# Design review: a nanobody against a Corallococcus exiguus DUF1413 protein

The target is a DUF1413 domain-containing protein from Corallococcus exiguus, possibly a single domain of it.

Target sequence: MSARTKVVVAGAIVTFRSKPAGFEFQLSELFAATSWSAIRVGVRRSAGTAFLKWAYQHPEEIECLGKDDENHQHYRKIC

Starting nanobody, numbered sequentially: EVKLVESGGGLVQPGGSLRLSCAASGSIFSFLLMGWYRQTPGKQRDLVADILSGGSTYYGDSVKGRFTISRDNTKNTVYLQMNSLKPEDTAVYYCYGLDDDMDLYWGQGTQVTVSS

Co-folded model of the target and the binder:
């Protein structure tokens, strides 16, 4: 992973962990809209792939809900 | 091959302290995340604490204020200082590491027993 991608993934994990159980989201919703829009598309895509891989490895914290109509992966915080 | 090796477990009285260590050996790797899970027989594992390479920490609710996690990135080593131990902290504690490719590594576990 690039250094920028690592920062985005690390920030996503930290923010996700601050959310209550049952919180449903897509990755972009863990960031302020202006912050997310400022991230280059290639970095956003790489962070999406890495966060999904992290989520599959942490089924006790996070559930993968599949993709929506716009092809965005959705998640739910378990605990 | 990367190995995670835990040490520092044992038997301690309620109110006591232990310090766990976990060192990565083998190939040189960079870990994005290192930390500890614990498991009691017949129960799901609990995330105890972990720490990102940048230093941000996370603690499970049952250990906040009692446990402190730290890491030495130059040694690929993570430490867990466990204070004010309670009988409910009794478990096998597993070290884990998440590398830069999001591959997960587990230690073999170390027993912590808190009993009179």
């Amino acid at each position: 992973m690039s250094a920028r991608t690592k920062v985005v993934v690390a920030g996503a994990i930290v923010t996700f962990r601050s959310k209550p159980a049952g919180f449903e989201f897509q990755l972009s919703e863990l960031f302020a809209a202006t912050s997310w829009s400022a991230i280059r598309v290639g970095v956003r895509r790489s962070a999406g792939t890495a966060f999904l891989k992290w989520a599959y490895q942490h089924p006790e914290e996070i559930e993968c809900l599949g993709k929506d109509d716009e092809n965005h992966q959705h998640y739910r915080k378990i605990c | 091959e990367v190995k995670l090796v835990e040490s520092g477990g044992g038997l301690v009285q309620p109110g006591g302290s232990l310090r766990l260590s976990c060192a990565a050996s083998g190939s040189i790797f960079s870990f994005l995340l290192m930390g500890w899970y614990r498991q009691t027989p017949g129960k799901q594992r609990d995330l105890v604490a972990d720490i990102l390479s940048g230093g941000s920490t996370y603690y499970g609710d049952s250990v906040k204020g009692r446990f402190t996690i730290s890491r030495d990135n130059t040694k690929n080593t993570v430490y867990l200082q466990m204070n004010s131990l309670k009988p409910e902290d009794t478990a096998v504690y597993y070290c884990y590491g998440l590398d830069d490719d999001m591959d997960l590594y587990w230690g073999q576990g170390t027993q912590v027993t808190v009993s009179s």

All structures and binding effects described here are predictions; nothing has been measured.

## 1. S56G

Binder S56, in CDR2, only grazes target V14. S56G is predicted to make the binder much less sticky toward the target, and the starting design stays. No reliable binding pose emerges. So faint a contact hardly explains this, though glycine may loosen the loop.

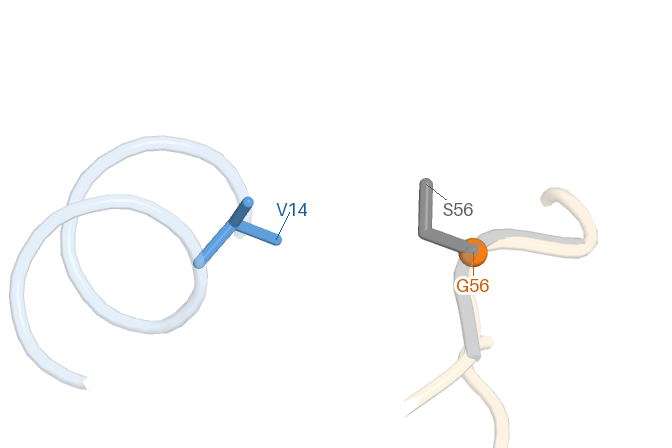
S56G is overlaid on the earlier pose near target V14, with the old side chain gray, the new orange and target residues blue. Throughout, dashed lines are the polar contacts of just the one model drawn; some don't hold up in repeat predictions, and the text doesn't count them.

## 2. L33F

Binder L33, in CDR1, lightly brushes target R17 and W54. L33F is modelled as an affinity-enhancing change and becomes the best design so far. The larger ring reaches target I13, plausibly covering more of the helix's hydrophobic face. Binder R45 also gains a hydrogen bond to the target's Q57 backbone, and binder M102 meets target W54.

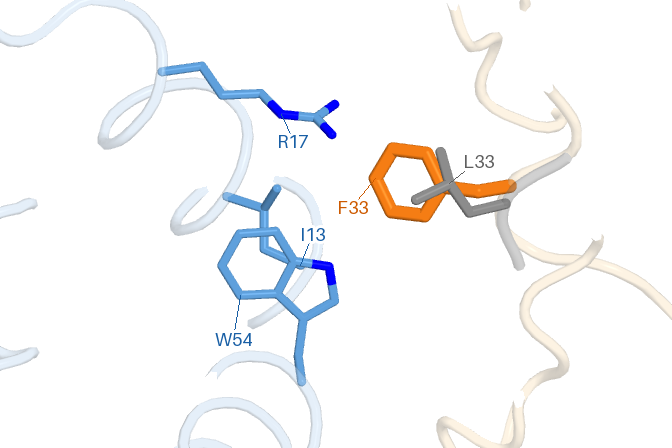
L33F is shown with target I13, R17 and W54.

## 3. L104F

Binder L104, in CDR3, rests against target Q57. L104F is expected to lower affinity sharply and is dropped. The variant has no dependable pose, perhaps because a broad, rigid ring cannot fit where the branched leucine sits.

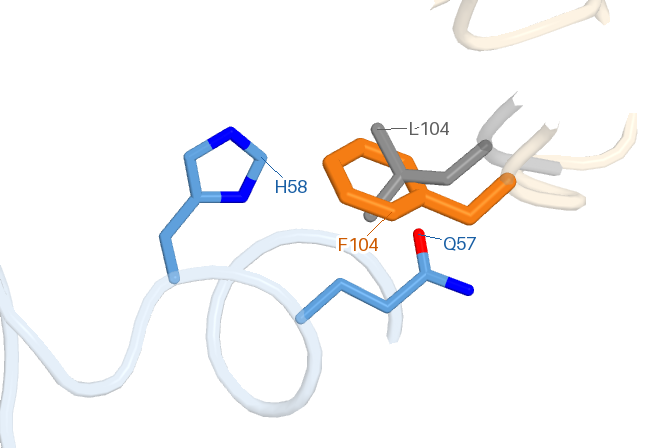
L104F is shown with target Q57 and H58.

## 4. L32F/L98H

Binder L32, in CDR1, grazes target A10, while L98, in CDR3, skims target W54, Q57 and H58. L32F/L98H renders the binder more potent in predicted binding, and both mutations carry forward.

F32 lies across target M1, K6, V9 and A10. H98 settles against target W54, Q57 and H58, hydrogen-bonding to the last. Binder Y37 also gains packing and a hydrogen bond with target H58, while binder M102 loses target V9 and A50. Both rings seem to fill loosely occupied space, but their contributions cannot be separated here.

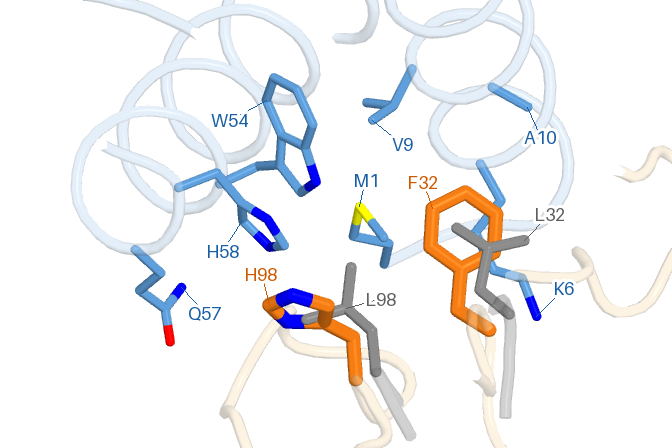
L32F/L98H is shown with target M1, K6, V9, A10, W54, Q57 and H58.

## 5. L104Q

Binder L104 leans on target Q57 and now also hydrogen-bonds to it through the backbone. L104Q is likely a major setback for predicted binding and is not kept. No convincing pose is found. With both a polar and an aromatic replacement faring badly, the position seems to need leucine's shape as well as its hydrophobicity.

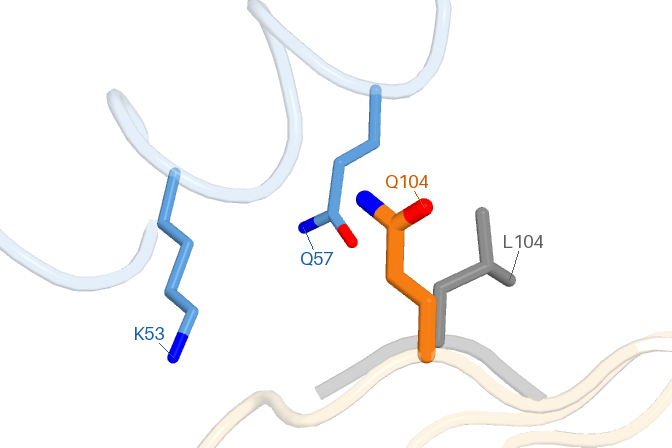
L104Q is overlaid on the earlier pose beside target K53 and Q57.

## 6. D101S/D103T

In CDR3, binder D101 hydrogen-bonds to the target's M1 backbone and, through its own backbone, to target K53. Binder D103 forms a salt bridge with that lysine. D101S/D103T pushes predicted binding steeply downward and is discarded. The complex can no longer be placed reliably. Removing negative charge beside the lysine is a plausible cause, though neither mutation is tested alone.

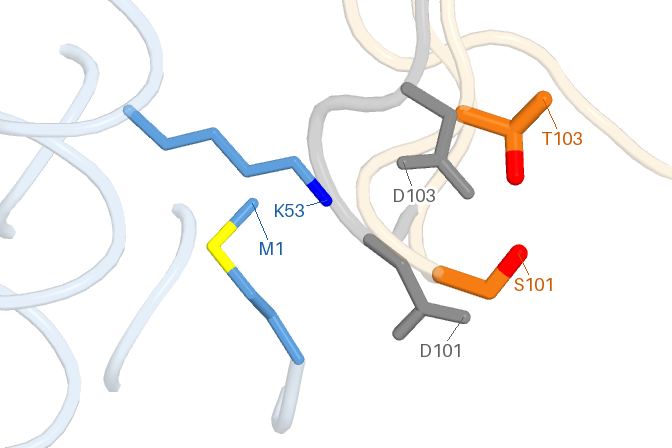
D101S/D103T is overlaid on the earlier pose near target M1 and K53.

## 7. L104F

This mutation returns in the design carrying F32 and H98, where binder L104 has side-chain and backbone contacts with target Q57. L104F is predicted to leave the binder far less sticky, so leucine stays. Again there is no trustworthy pose, suggesting that the added contacts elsewhere cannot compensate for a poorly fitting ring.

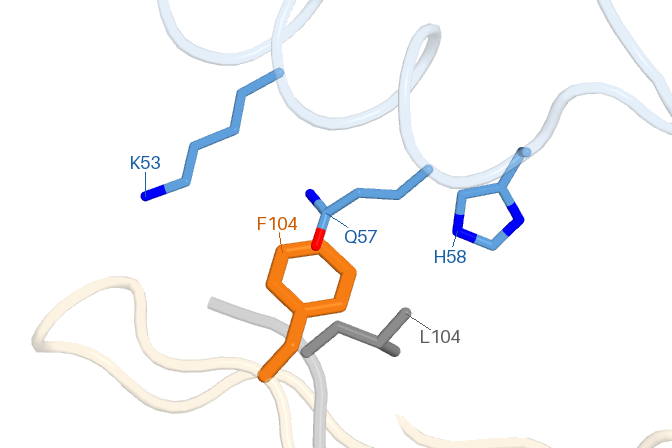
L104F is overlaid on the earlier pose beside target K53, Q57 and H58.

## 8. D50E/L52V

In CDR2, binder D50 forms a salt bridge with target R17, and binder L52 sits against target A10. D50E/L52V is computed to be a strongly affinity-reducing change and is set aside.

E50 keeps the salt bridge, but V52 makes no lasting contact, the pose shifts, and binder F32 loses target V9. The longer acid may displace the binder, or the shorter valine may fall short of the helix. Preserving the charge pair is apparently not enough.

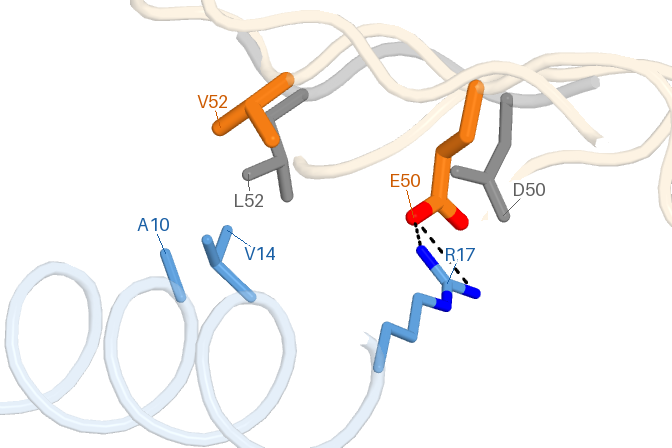
D50E/L52V is shown with target A10, V14 and R17.

## 9. F29I/F33L/S56N

Binder F29 in CDR1 and S56 in CDR2 have no persistent target contacts at this stage. Binder F33, which returns here to its original leucine, touches target I13. F29I/F33L/S56N is expected to raise affinity greatly and becomes the best design so far.

I29 stays off the target, L33 only brushes target W54, and N56 reaches target V14. Binder F32 takes over the contact with target I13, so a second ring at position 33 may no longer be useful. The gain cannot be assigned to any single mutation.

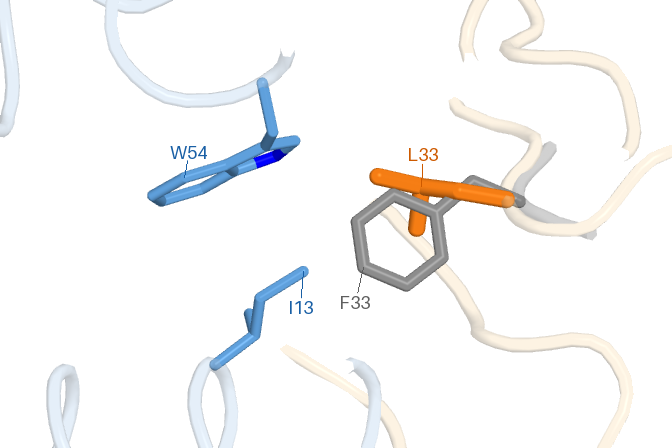
F33L is shown with target I13 and W54.

## 10. F32S

Binder F32 now spans target M1, K6, V9, A10 and I13. F32S renders the binder much less potent in modelled binding, and phenylalanine is retained. The variant yields no credible pose. A small, polar serine presumably leaves this largely hydrophobic surface uncovered, which points to F32 as an anchor.

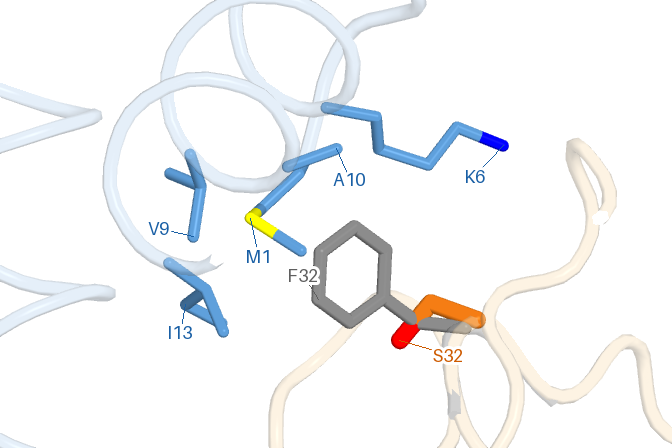
F32S is overlaid on the earlier pose near target M1, K6, V9, A10 and I13.

## 11. M102F

Binder M102, in CDR3, nestles against target M1, K53 and W54. M102F is likely a setback for computed affinity and is not adopted.

F102 keeps those contacts and adds target V9 and A50. However, binder H98 loses target W54, and binder D100 loses its backbone hydrogen bond with target M1. The rigid ring may gain its contacts by disturbing neighbors that flexible methionine accommodates.

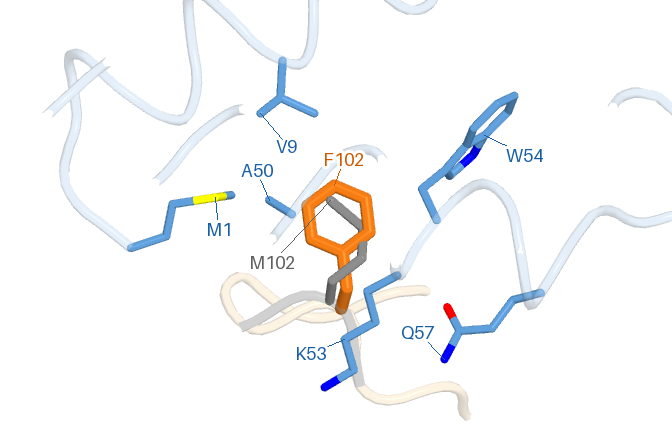
M102F is shown with target M1, V9, A50, K53, W54 and Q57.

## 12. F32T/H98F/M102S

Binder F32 covers the target from M1 to I13. Binder H98 contacts target W54 and Q57 and hydrogen-bonds to target H58, while binder M102 touches target M1, K53 and W54. F32T/H98F/M102S drives predicted binding far downward, and none of it is kept.

No clear pose remains. The mutations shrink two hydrophobic side chains and remove histidine's hydrogen-bonding ability. Given trial 10, losing F32 might suffice, so little can be concluded about the other two.

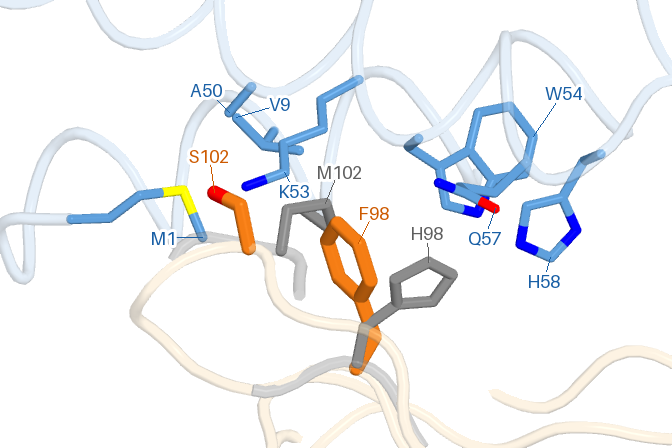
H98F and M102S are overlaid on the earlier pose near target M1, V9, A50, K53, W54, Q57 and H58.

## 13. Y58S

Binder Y58, in CDR2, lies against target R17. Y58S is predicted to make the binder far less sticky and is dropped. S58 has no stable target contact, binder F32 loses target I13, and binder L47 loses target E61. Aromatic rings pair well with arginine, and this one probably helps seat the wider interface.

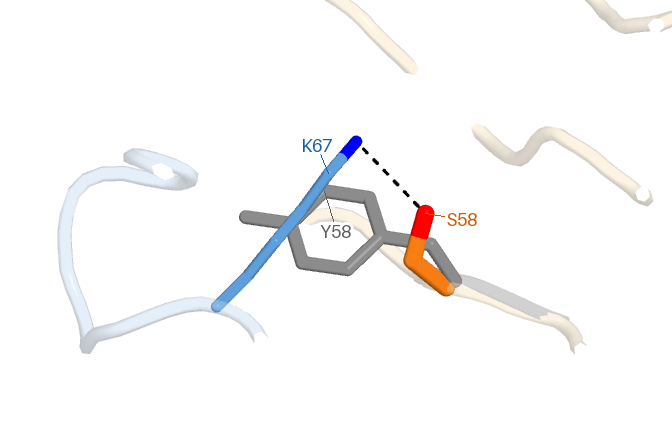
Y58S is shown with target K67, with the old binder laid onto the new pose.

## 14. N56W/Y58Q/Y96Q

Binder N56 touches target V14, binder Y58 meets target R17, and binder Y96, in CDR3, rests on target H58. N56W/Y58Q/Y96Q is modelled as a strongly affinity-reducing change and goes no further.

The pose moves: W56 contacts target A10, Q58 still reaches target R17, and Q96 only grazes target H58. Binder F32 loses target I13, and binder Y37 loses its hold on target E60. Tryptophan's bulk, the loss of the tyrosine rings, or both could be responsible.

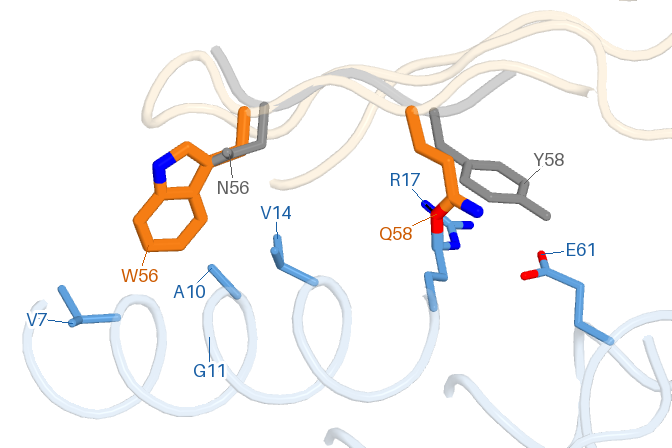
N56W and Y58Q are shown with target V7, A10, G11, V14, R17 and E61.

## 15. D50L/Y58F/D100P

Binder D50 and Y58 engage target R17 through a salt bridge and packing, respectively. In CDR3, binder D100 lies against target K6, forms a salt bridge with it, and shares a backbone hydrogen bond with target M1. D50L/Y58F/D100P is expected to lower affinity severely and is discarded.

The variant finds no reliable pose. Neither salt bridge can survive, and proline constrains the backbone and lacks an amide hydrogen. These seem likelier causes than the conservative Y58F, but none is isolated.

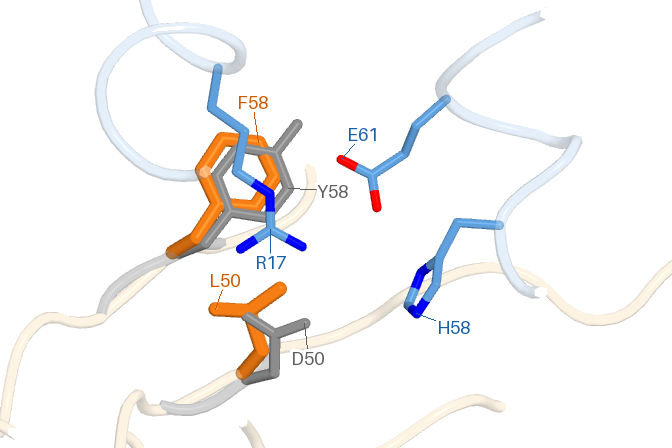
D50L and Y58F are overlaid on the earlier pose near target R17, H58 and E61.

## 16. D100L

Binder D100 has its packing and salt bridge with target K6 and its backbone bond with target M1. D100L renders the binder less potent in predicted binding, so aspartate stays. L100 preserves the packing and the backbone bond but loses the salt bridge, suggesting that the charge itself contributes.

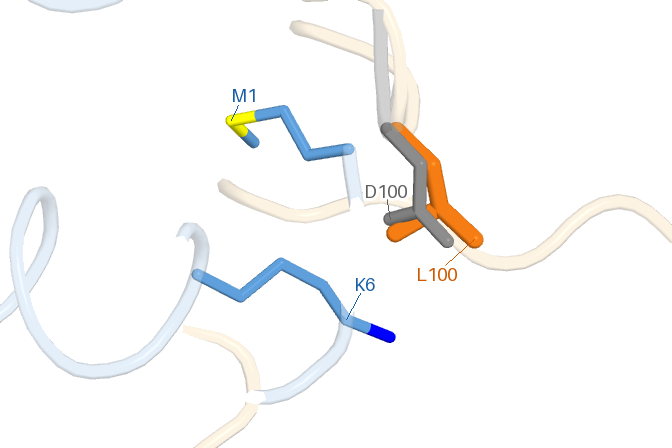
D100L is shown with target M1 and K6.

## The best design and what the target favors

The best design overall comes from trial 9 and differs from the start by F29I/L32F/S56N/L98H. Its predicted binding is far better than the starting design's, and its interface is modelled with confidence.

Final sequence: EVKLVESGGGLVQPGGSLRLSCAASGSIISFFLMGWYRQTPGKQRDLVADILSGGNTYYGDSVKGRFTISRDNTKNTVYLQMNSLKPEDTAVYYCYGHDDDMDLYWGQGTQVTVSS

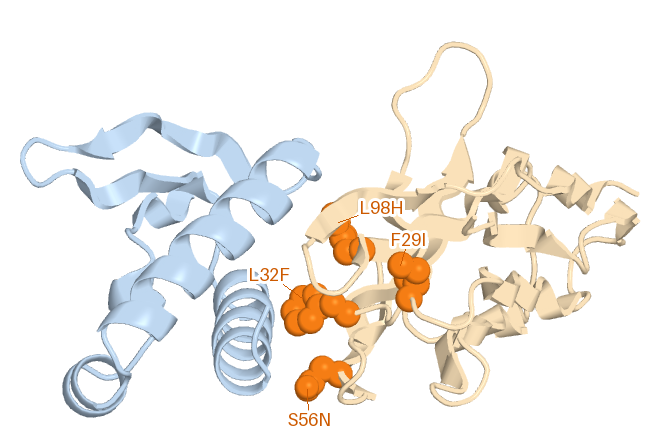
The final complex has the target in pale blue, the binder in pale orange and side chains that differ from the start as orange spheres.

The predictions favor an aromatic anchor at binder position 32, covering target M1, K6, V9, A10 and I13. Binder L52 and N56 extend the coverage at target A10 and V14. Near target W54, Q57 and H58, they favor flexible M102, leucine at 104 and hydrogen-bonding H98, although H98 is never tested alone. Binder Y96 and the framework residues Y37, R45 and L47 complete the contacts along target Q57 to E61.

The target's basic residues appear to want acidic partners: binder D100 for target K6, D103 for target K53, and D50 for target R17, with the ring of binder Y58 alongside. The evidence is most direct for D100 and Y58.

The predictions argue against small polar residues at binder positions 32 and 58, glycine at 56, phenylalanine at 102 or 104, glutamine at 104, and removal of the interface acids. Extra bulk appears useful where it fills open space and costly where it disturbs neighboring contacts.